The starting design is a helical minibinder of 89 residues, set against RNI-like superfamily protein isoform 2 from Pentapetalae, possibly just one domain of that protein.

Target sequence: MLTKKTKPRSLVNLCIGLIGRHLEDIVEDLDEIAIGLPAEIKLAVAAIARRRKLLNDDVLITLADASWEILDVSGSDVSDFGLVKAAEVCSFIKALDIRYRIVIF

Starting binder sequence: MSPEEEFESFNFEEAEEEMKEELKEALKNKKDRPEYKAFIEAVALALARIYKKLKESSDADEEEMQRIAEFYDQLEPFLEIIEKVEEEE

Backbone model:
């Protein structure tokens, strides 16, 4: 059984991985790139940005999608201003984690 | 394994046929074509910008640049197919 080679990859998974792995190289163009990205991909990219310590106000605001139900910005550089701007877009948020943010507002 | 870690080790030659089939299936439904066109264009734009940044870097990672180029090459034919279909509609 070829456990490592038998798992298919999809364009969606590759896109998430590509953007997440190279996020720092495309932040200047993220607004253009994000226009074409489905909401679930943008959410996954935001989660990667948080893990990689690249999530800030600009990245969050650019990726925010009205359909998001969960927003985790814990431990990130997202300020109260960024949260307000994201919240204006995300009217369906059911779960929010804002603890341990580094930026003082 | 996280998506960004999976991408780091991804073998595009192994996935080529699967990705082609995924794209062909996605393009069969005319209603979905504009959404898939926008998605593929976003990925292509990301690839082009990443490649440019890697090329300009003093720490140029030629292996990663090659992988980015291979990914782009697999998408390029589908951008042309989508453009032709739109012209005929």

The binder's third helix lies along a hydrophobic stretch of the target, running from Phe39, among target Leu11, Cys15 and their neighbours, to Ile50, against target Leu18, His22 and Ile26. Its first helix lays Phe7 over target Gly17 and Leu18, while Glu4 and Glu8 pair with target Arg51 and Arg21. The second and fourth helices help cover target Leu11. All structures and effects on binding here come from computational prediction, not measurement.

The first candidate is Ala42Leu/Glu64Leu, and predicted binding is greatly weakened relative to the starting baseline. Binder Ala42 sat against target Ile33, Gly36 and Leu37, and Glu64 hydrogen-bonded to target His22. The mutant cannot be placed on the target with any confidence. Leucine may be too bulky at 42, but the mutations cannot be separated.

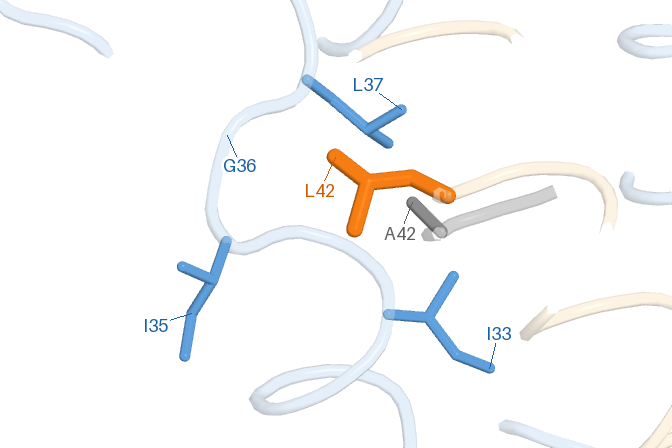
Ala42Leu beside target Ile33, Gly36 and Leu37, with the old side chain gray, the new one orange and the target's residues blue. Only one of the repeated predictions is pictured each time, with dashes for its possible hydrogen bonds; the text goes by what most predictions agree on, which may be fewer bonds.

Under Ile50Asn, the computed affinity moves sharply downward. Asparagine gives up the isoleucine's contacts with target Leu18, His22 and Ile26 for a hydrogen bond to the backbone of target Asp25, and the binder shifts. That bond is probably poor compensation for leaving a largely nonpolar patch uncovered.

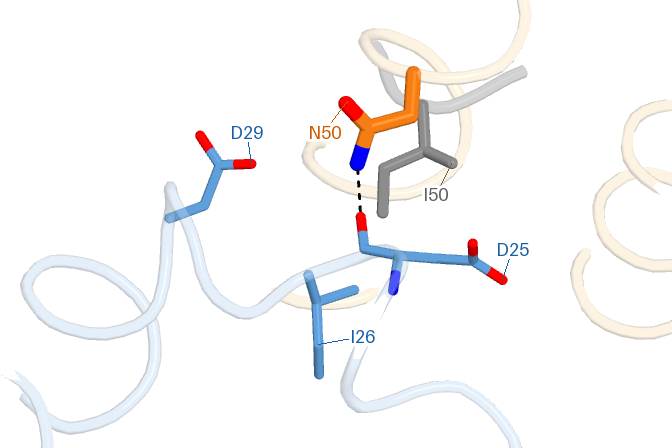
Ile50Asn near target Asp25, Ile26 and Asp29, with the old binder laid onto the new pose.

With Glu4Val/Glu64Leu, modelled binding comes out weaker than for the baseline. Val4 still meets target Arg21 and Ile48 and adds Gly20, but it cannot make the salt bridge to Arg51. Leu64 only grazes target His22, without the hydrogen bond. Either polar loss could be responsible.

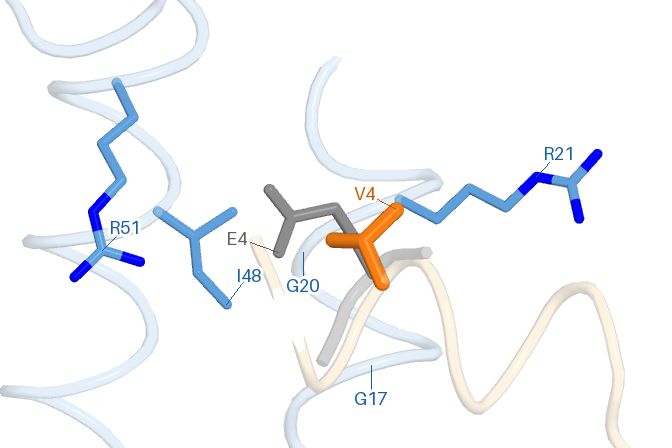
Glu4Val with target Gly20, Arg21, Ile48 and Arg51.

The Phe39Ser/Ile50Lys variant is predicted to lose a great deal of strength against the baseline. Phenylalanine filled the space among target Leu11, Val12, Cys15, Leu37, Pro38 and Ile41, whereas serine merely brushes Leu37 and Pro38. Lys50 keeps Ile26 but leaves Leu18 and His22 for the target's Asp25 and Asp29, and the pose shifts. Its new salt bridge to Asp29 apparently cannot offset the lost hydrophobic contact.

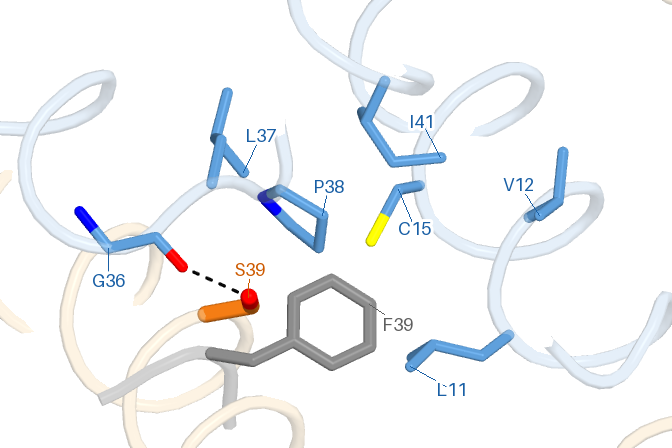
Phe39Ser among target Leu11, Val12, Cys15, Leu37, Pro38 and Ile41.

Next comes Pro3Tyr/Ala42Ser, with predicted affinity increased relative to the baseline. Tyr3 keeps the proline's contacts with target Ile16 and Ile48 and extends to Asn13. Ser42 stays nearly as small as alanine while hydrogen-bonding to the backbone of target Ile33 and Gly36. Either could supply the gain, and both are carried forward as the new baseline.

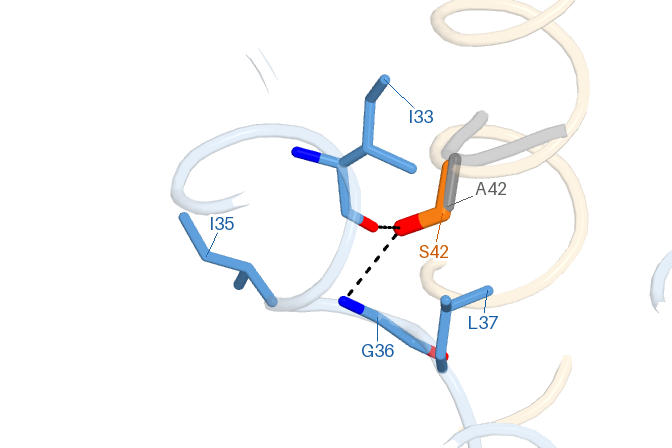
Ala42Ser beside target Ile33, Gly36 and Leu37.

What Leu23Tyr/Arg49Lys does to predicted binding is leave it about as it is. Tyr23 retains the leucine's contact with target Leu11 and adds Pro8. Lys49 keeps the salt bridge to target Asp29 but drops the one to Glu32. The changes may be minor or may cancel, and neither is kept.

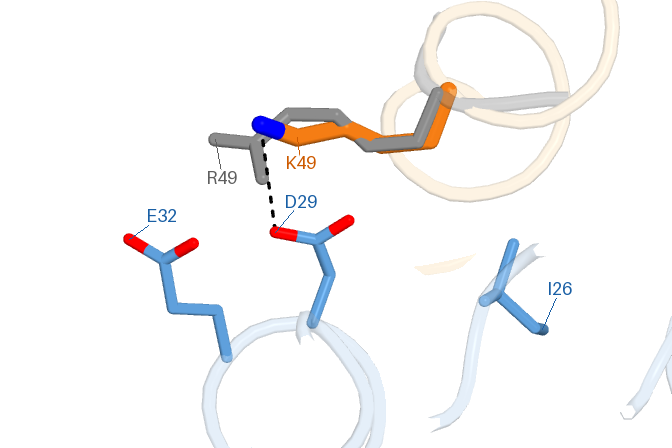
Arg49Lys with target Asp29 and Glu32.

For Phe10Asn/Ala46Met, the computed result is weaker binding than the baseline's. Phe10, in a binder loop, rested against target Arg9 and Leu14, and asparagine makes no lasting contact. Met46 reaches beyond the alanine's partner, target Ile33, to Leu18, Ile19 and Ile26, while binder Tyr3 and Glu4 lose target Ile48. The cost could lie in the missing ring, crowding by methionine, or both.

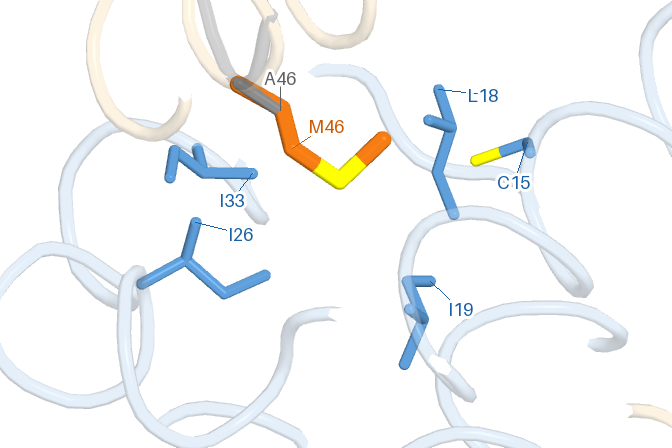
Ala46Met among target Leu18, Ile19, Ile26 and Ile33.

Under Phe39Tyr, the modelled affinity falls steeply. The ring keeps most of its neighbours, losing target Leu37, so the contacts alone hardly explain so large a drop. Plausibly the added hydroxyl finds neither room nor a partner in this nonpolar pocket.

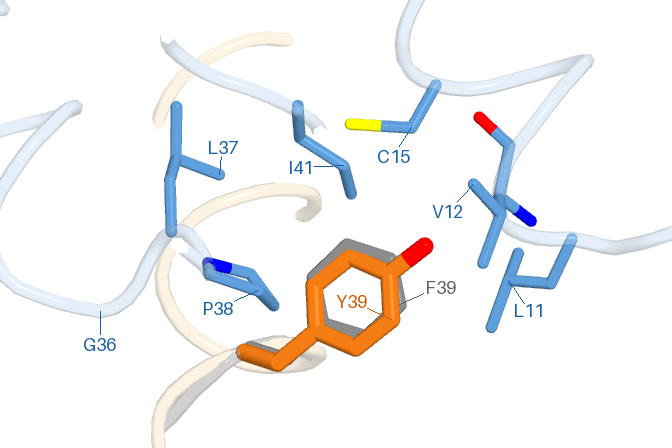
Phe39Tyr among target Leu11, Val12, Cys15, Leu37, Pro38 and Ile41.

With Arg49Lys alone, predicted binding comes out about equal to the baseline. Again the salt bridge to target Asp29 survives and the one to Glu32 goes. The latter appears dispensable, and by inference the earlier Tyr23 made little difference either. Arginine stays.

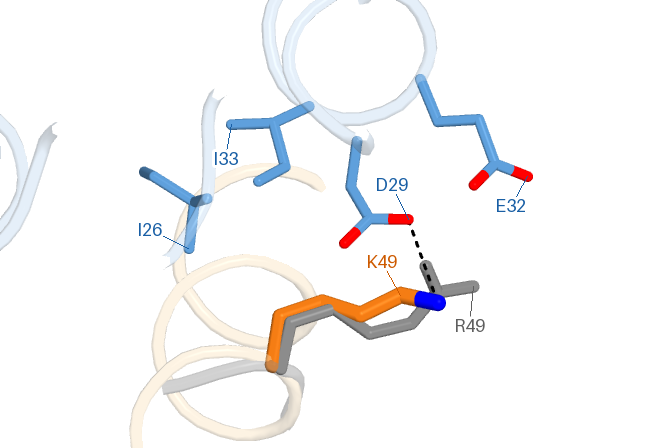
Arg49Lys near target Ile26, Asp29, Glu32 and Ile33.

The computed interaction of the Leu45Trp/Leu47Val variant loses strength against the baseline. Trp45 keeps target Glu32 and Ile33 and adds a hydrogen bond to Asp29, and Val47 still touches target Leu18. Nearby, though, binder Ile-facing Ser42 loses target Leu37 and Phe39 loses Leu11. The bigger ring or the shorter, less helix-friendly valine may alter how the third helix sits.

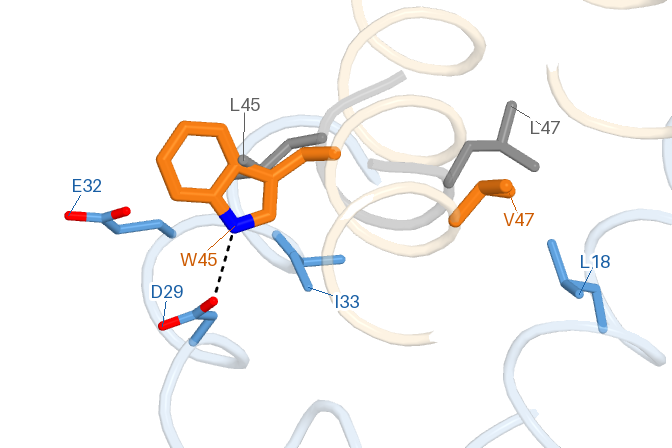
Leu45Trp/Leu47Val with target Leu18, Asp29, Glu32 and Ile33.

With Asp32Glu on the binder, predicted affinity roughly matches the baseline. Neither side chain at this third-helix position holds a contact with the target, so lengthening it while keeping the charge understandably does little. It is not kept.

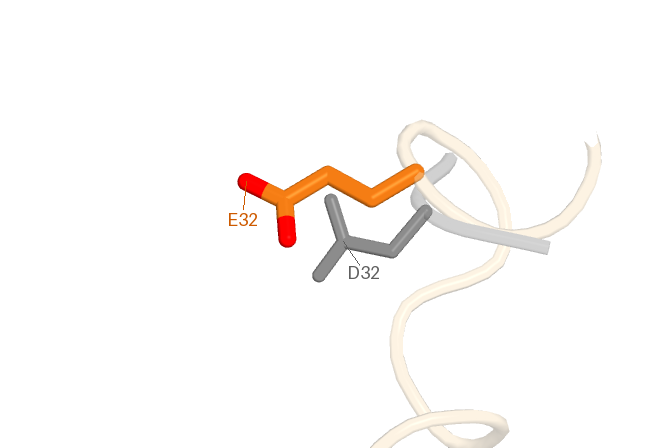
Asp32Glu on the binder, with no target residue close enough to draw.

What Ala46Met does by itself is greatly weaken predicted binding. Methionine again touches target Leu18, Ile19 and Ile26 as well as Ile33, but the first helix rearranges its contacts: Tyr3 loses target Asn13, and Glu4 leaves Ile48 and trades Arg51 for Arg52. The helices probably approach too closely here for a long side chain, however hydrophobic. Why the earlier pairing with Phe10Asn suffered less is unclear.

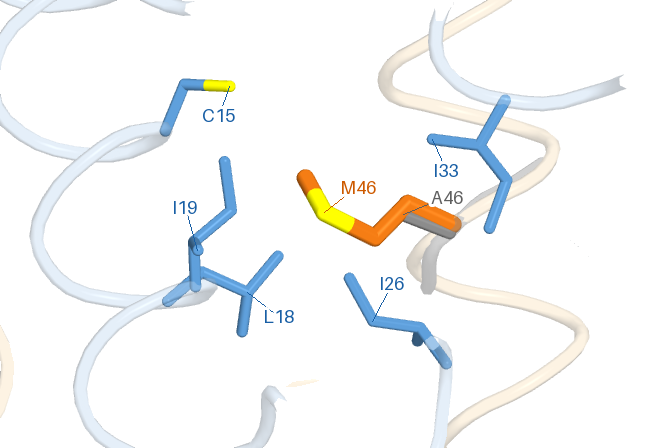
Ala46Met with target Cys15, Leu18, Ile19, Ile26 and Ile33.

For Arg49Asn, modelled binding is essentially unchanged relative to the baseline. Asparagine stays against target Asp29 but forms no salt bridge with it or with Glu32, while binder Glu6 picks one up with target Arg9. Together with the lysine results, this suggests that charge at 49 contributes little, perhaps because water competes for these partners. The baseline stands.

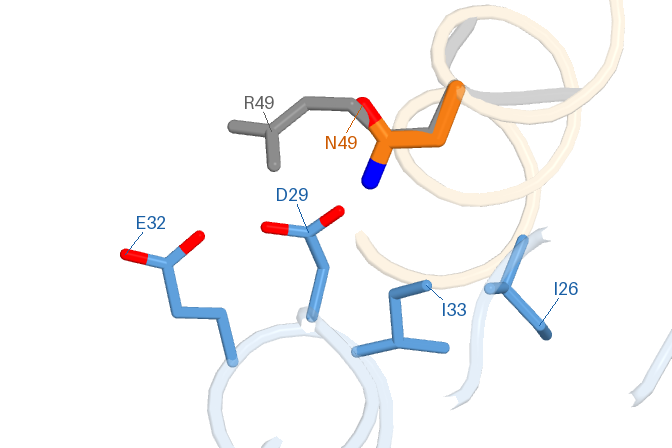
Arg49Asn near target Asp29 and Glu32.

Under Phe39Ile, the predicted affinity moves upward. Isoleucine keeps target Leu11, Cys15, Pro38 and Ile41 and releases Val12 and Leu37. Around it, binder Met19 gains target Leu11, Glu35 gains Pro38 and Phe7 gains Leu14, although Ser42 loses its bond to Gly36. A compact, fully nonpolar side chain may let the surfaces settle together, which would fit the poorer showing of both tyrosine and the serine-containing candidate. Ile39 joins the baseline.

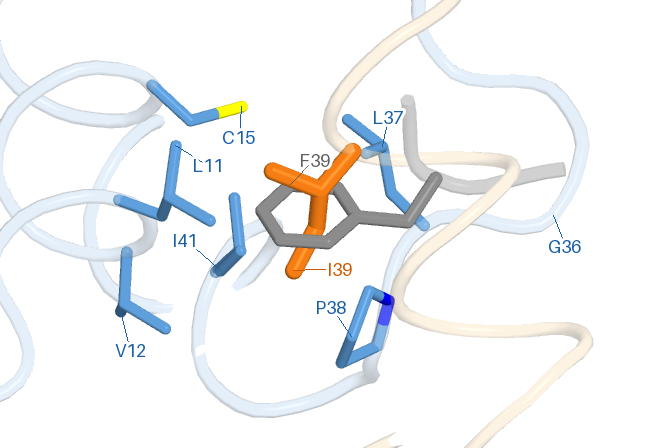
Phe39Ile among target Leu11, Cys15, Pro38 and Ile41.

With Glu8Tyr, computed binding comes out far weaker than for the baseline. Tyrosine still lies against target Arg21, but the salt bridge is gone and other contacts hold. That points to the negative charge as what matters at this first-helix position.

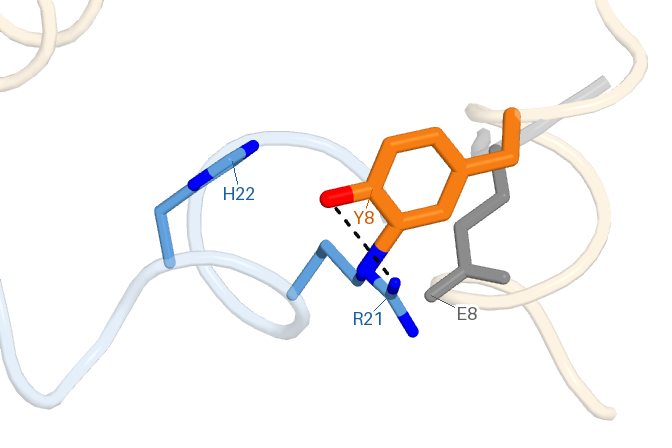
Glu8Tyr beside target Arg21 and His22.

The Glu4Tyr variant is predicted to lose much of the baseline's strength. Tyrosine retains only target Arg21, giving up Ile48 and the salt bridge to Arg51. Since the earlier valine candidate also lost that bridge and fared worse than its baseline, an acid seems best suited to this arginine-rich corner.

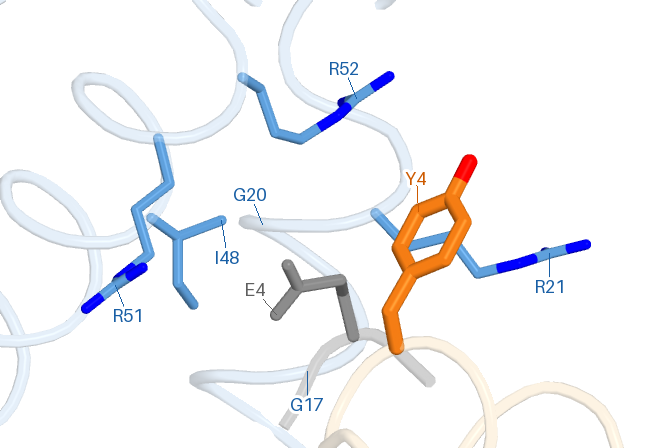
Glu4Tyr with target Arg21, Ile48, Arg51 and Arg52.

With Phe7His on the binder, modelled affinity is greatly decreased. Phenylalanine spanned target Leu14, Gly17, Leu18, Arg21 and His22, whereas histidine holds on to nothing, and the neighbouring Tyr3 and Glu4 lose contacts too. Target Gly17, lacking a side chain, probably leaves a hollow that a nonpolar ring fills well, anchoring the first helix.

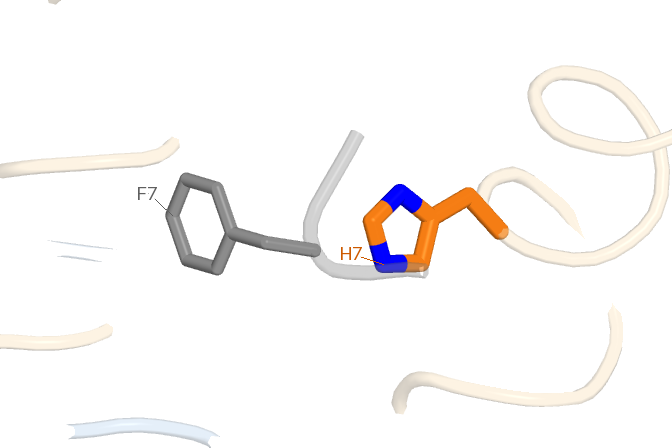
Phe7His, with the old binder laid onto the new pose and no target residue close enough to draw.

What Glu18Lys/Lys20Gln does to predicted binding is leave it roughly where it was. In the second helix, Glu18 touched target Pro8 and lysine does not, while position 20 stays clear of the target with either residue. Both look peripheral, and neither mutation is kept.

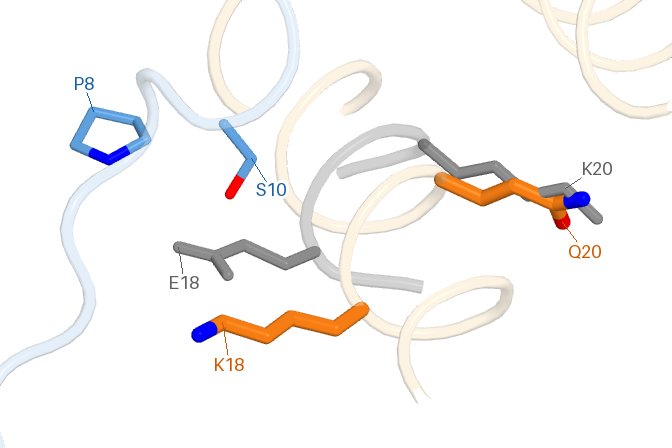
Glu18Lys/Lys20Gln near target Pro8 and Ser10.

The best design overall is Pro3Tyr/Phe39Ile/Ala42Ser, predicted to bind better than the starting design and modelled with a confident interface.

Final binder sequence: MSYEEEFESFNFEEAEEEMKEELKEALKNKKDRPEYKAIIESVALALARIYKKLKESSDADEEEMQRIAEFYDQLEPFLEIIEKVEEEE

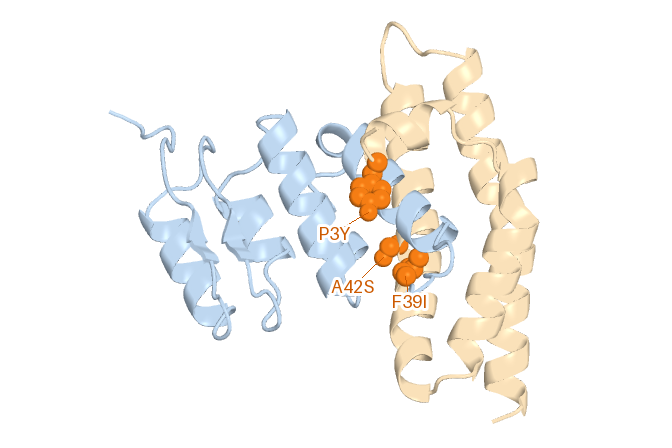
The whole final complex, with the target pale blue, the binder pale orange and the side chains that differ from the start as orange spheres.

Against this target, the predictions favor a closely fitted hydrophobic third helix. They prefer isoleucine at binder position 39, facing target Leu11, Cys15, Pro38 and Ile41, and at 50, facing Leu18, His22 and Ile26. Between these, alanine suits 46, and a small residue appears to suit 42, where serine bonds to the backbone of target Ile33. The leucines at 45 and 47 are best retained, though they were only changed together. On the first helix, the predictions favor Phe7 over target Gly17 and Leu18, with Glu4 and Glu8 paired to target Arg51 and Arg21. Tyr3 belongs to the best design, but its share of the gain is inseparable from that of Ser42.

Binder positions 18, 20, 23, 32 and 49 tolerated the substitutions tried. The changes to avoid are polar replacements at 7, 39 or 50, extra bulk at 46 and probably 42, and loss of the acids at 4 and 8. Extra contacts alone do not guarantee stronger predicted binding, and a side chain that fits the available space is the better prospect.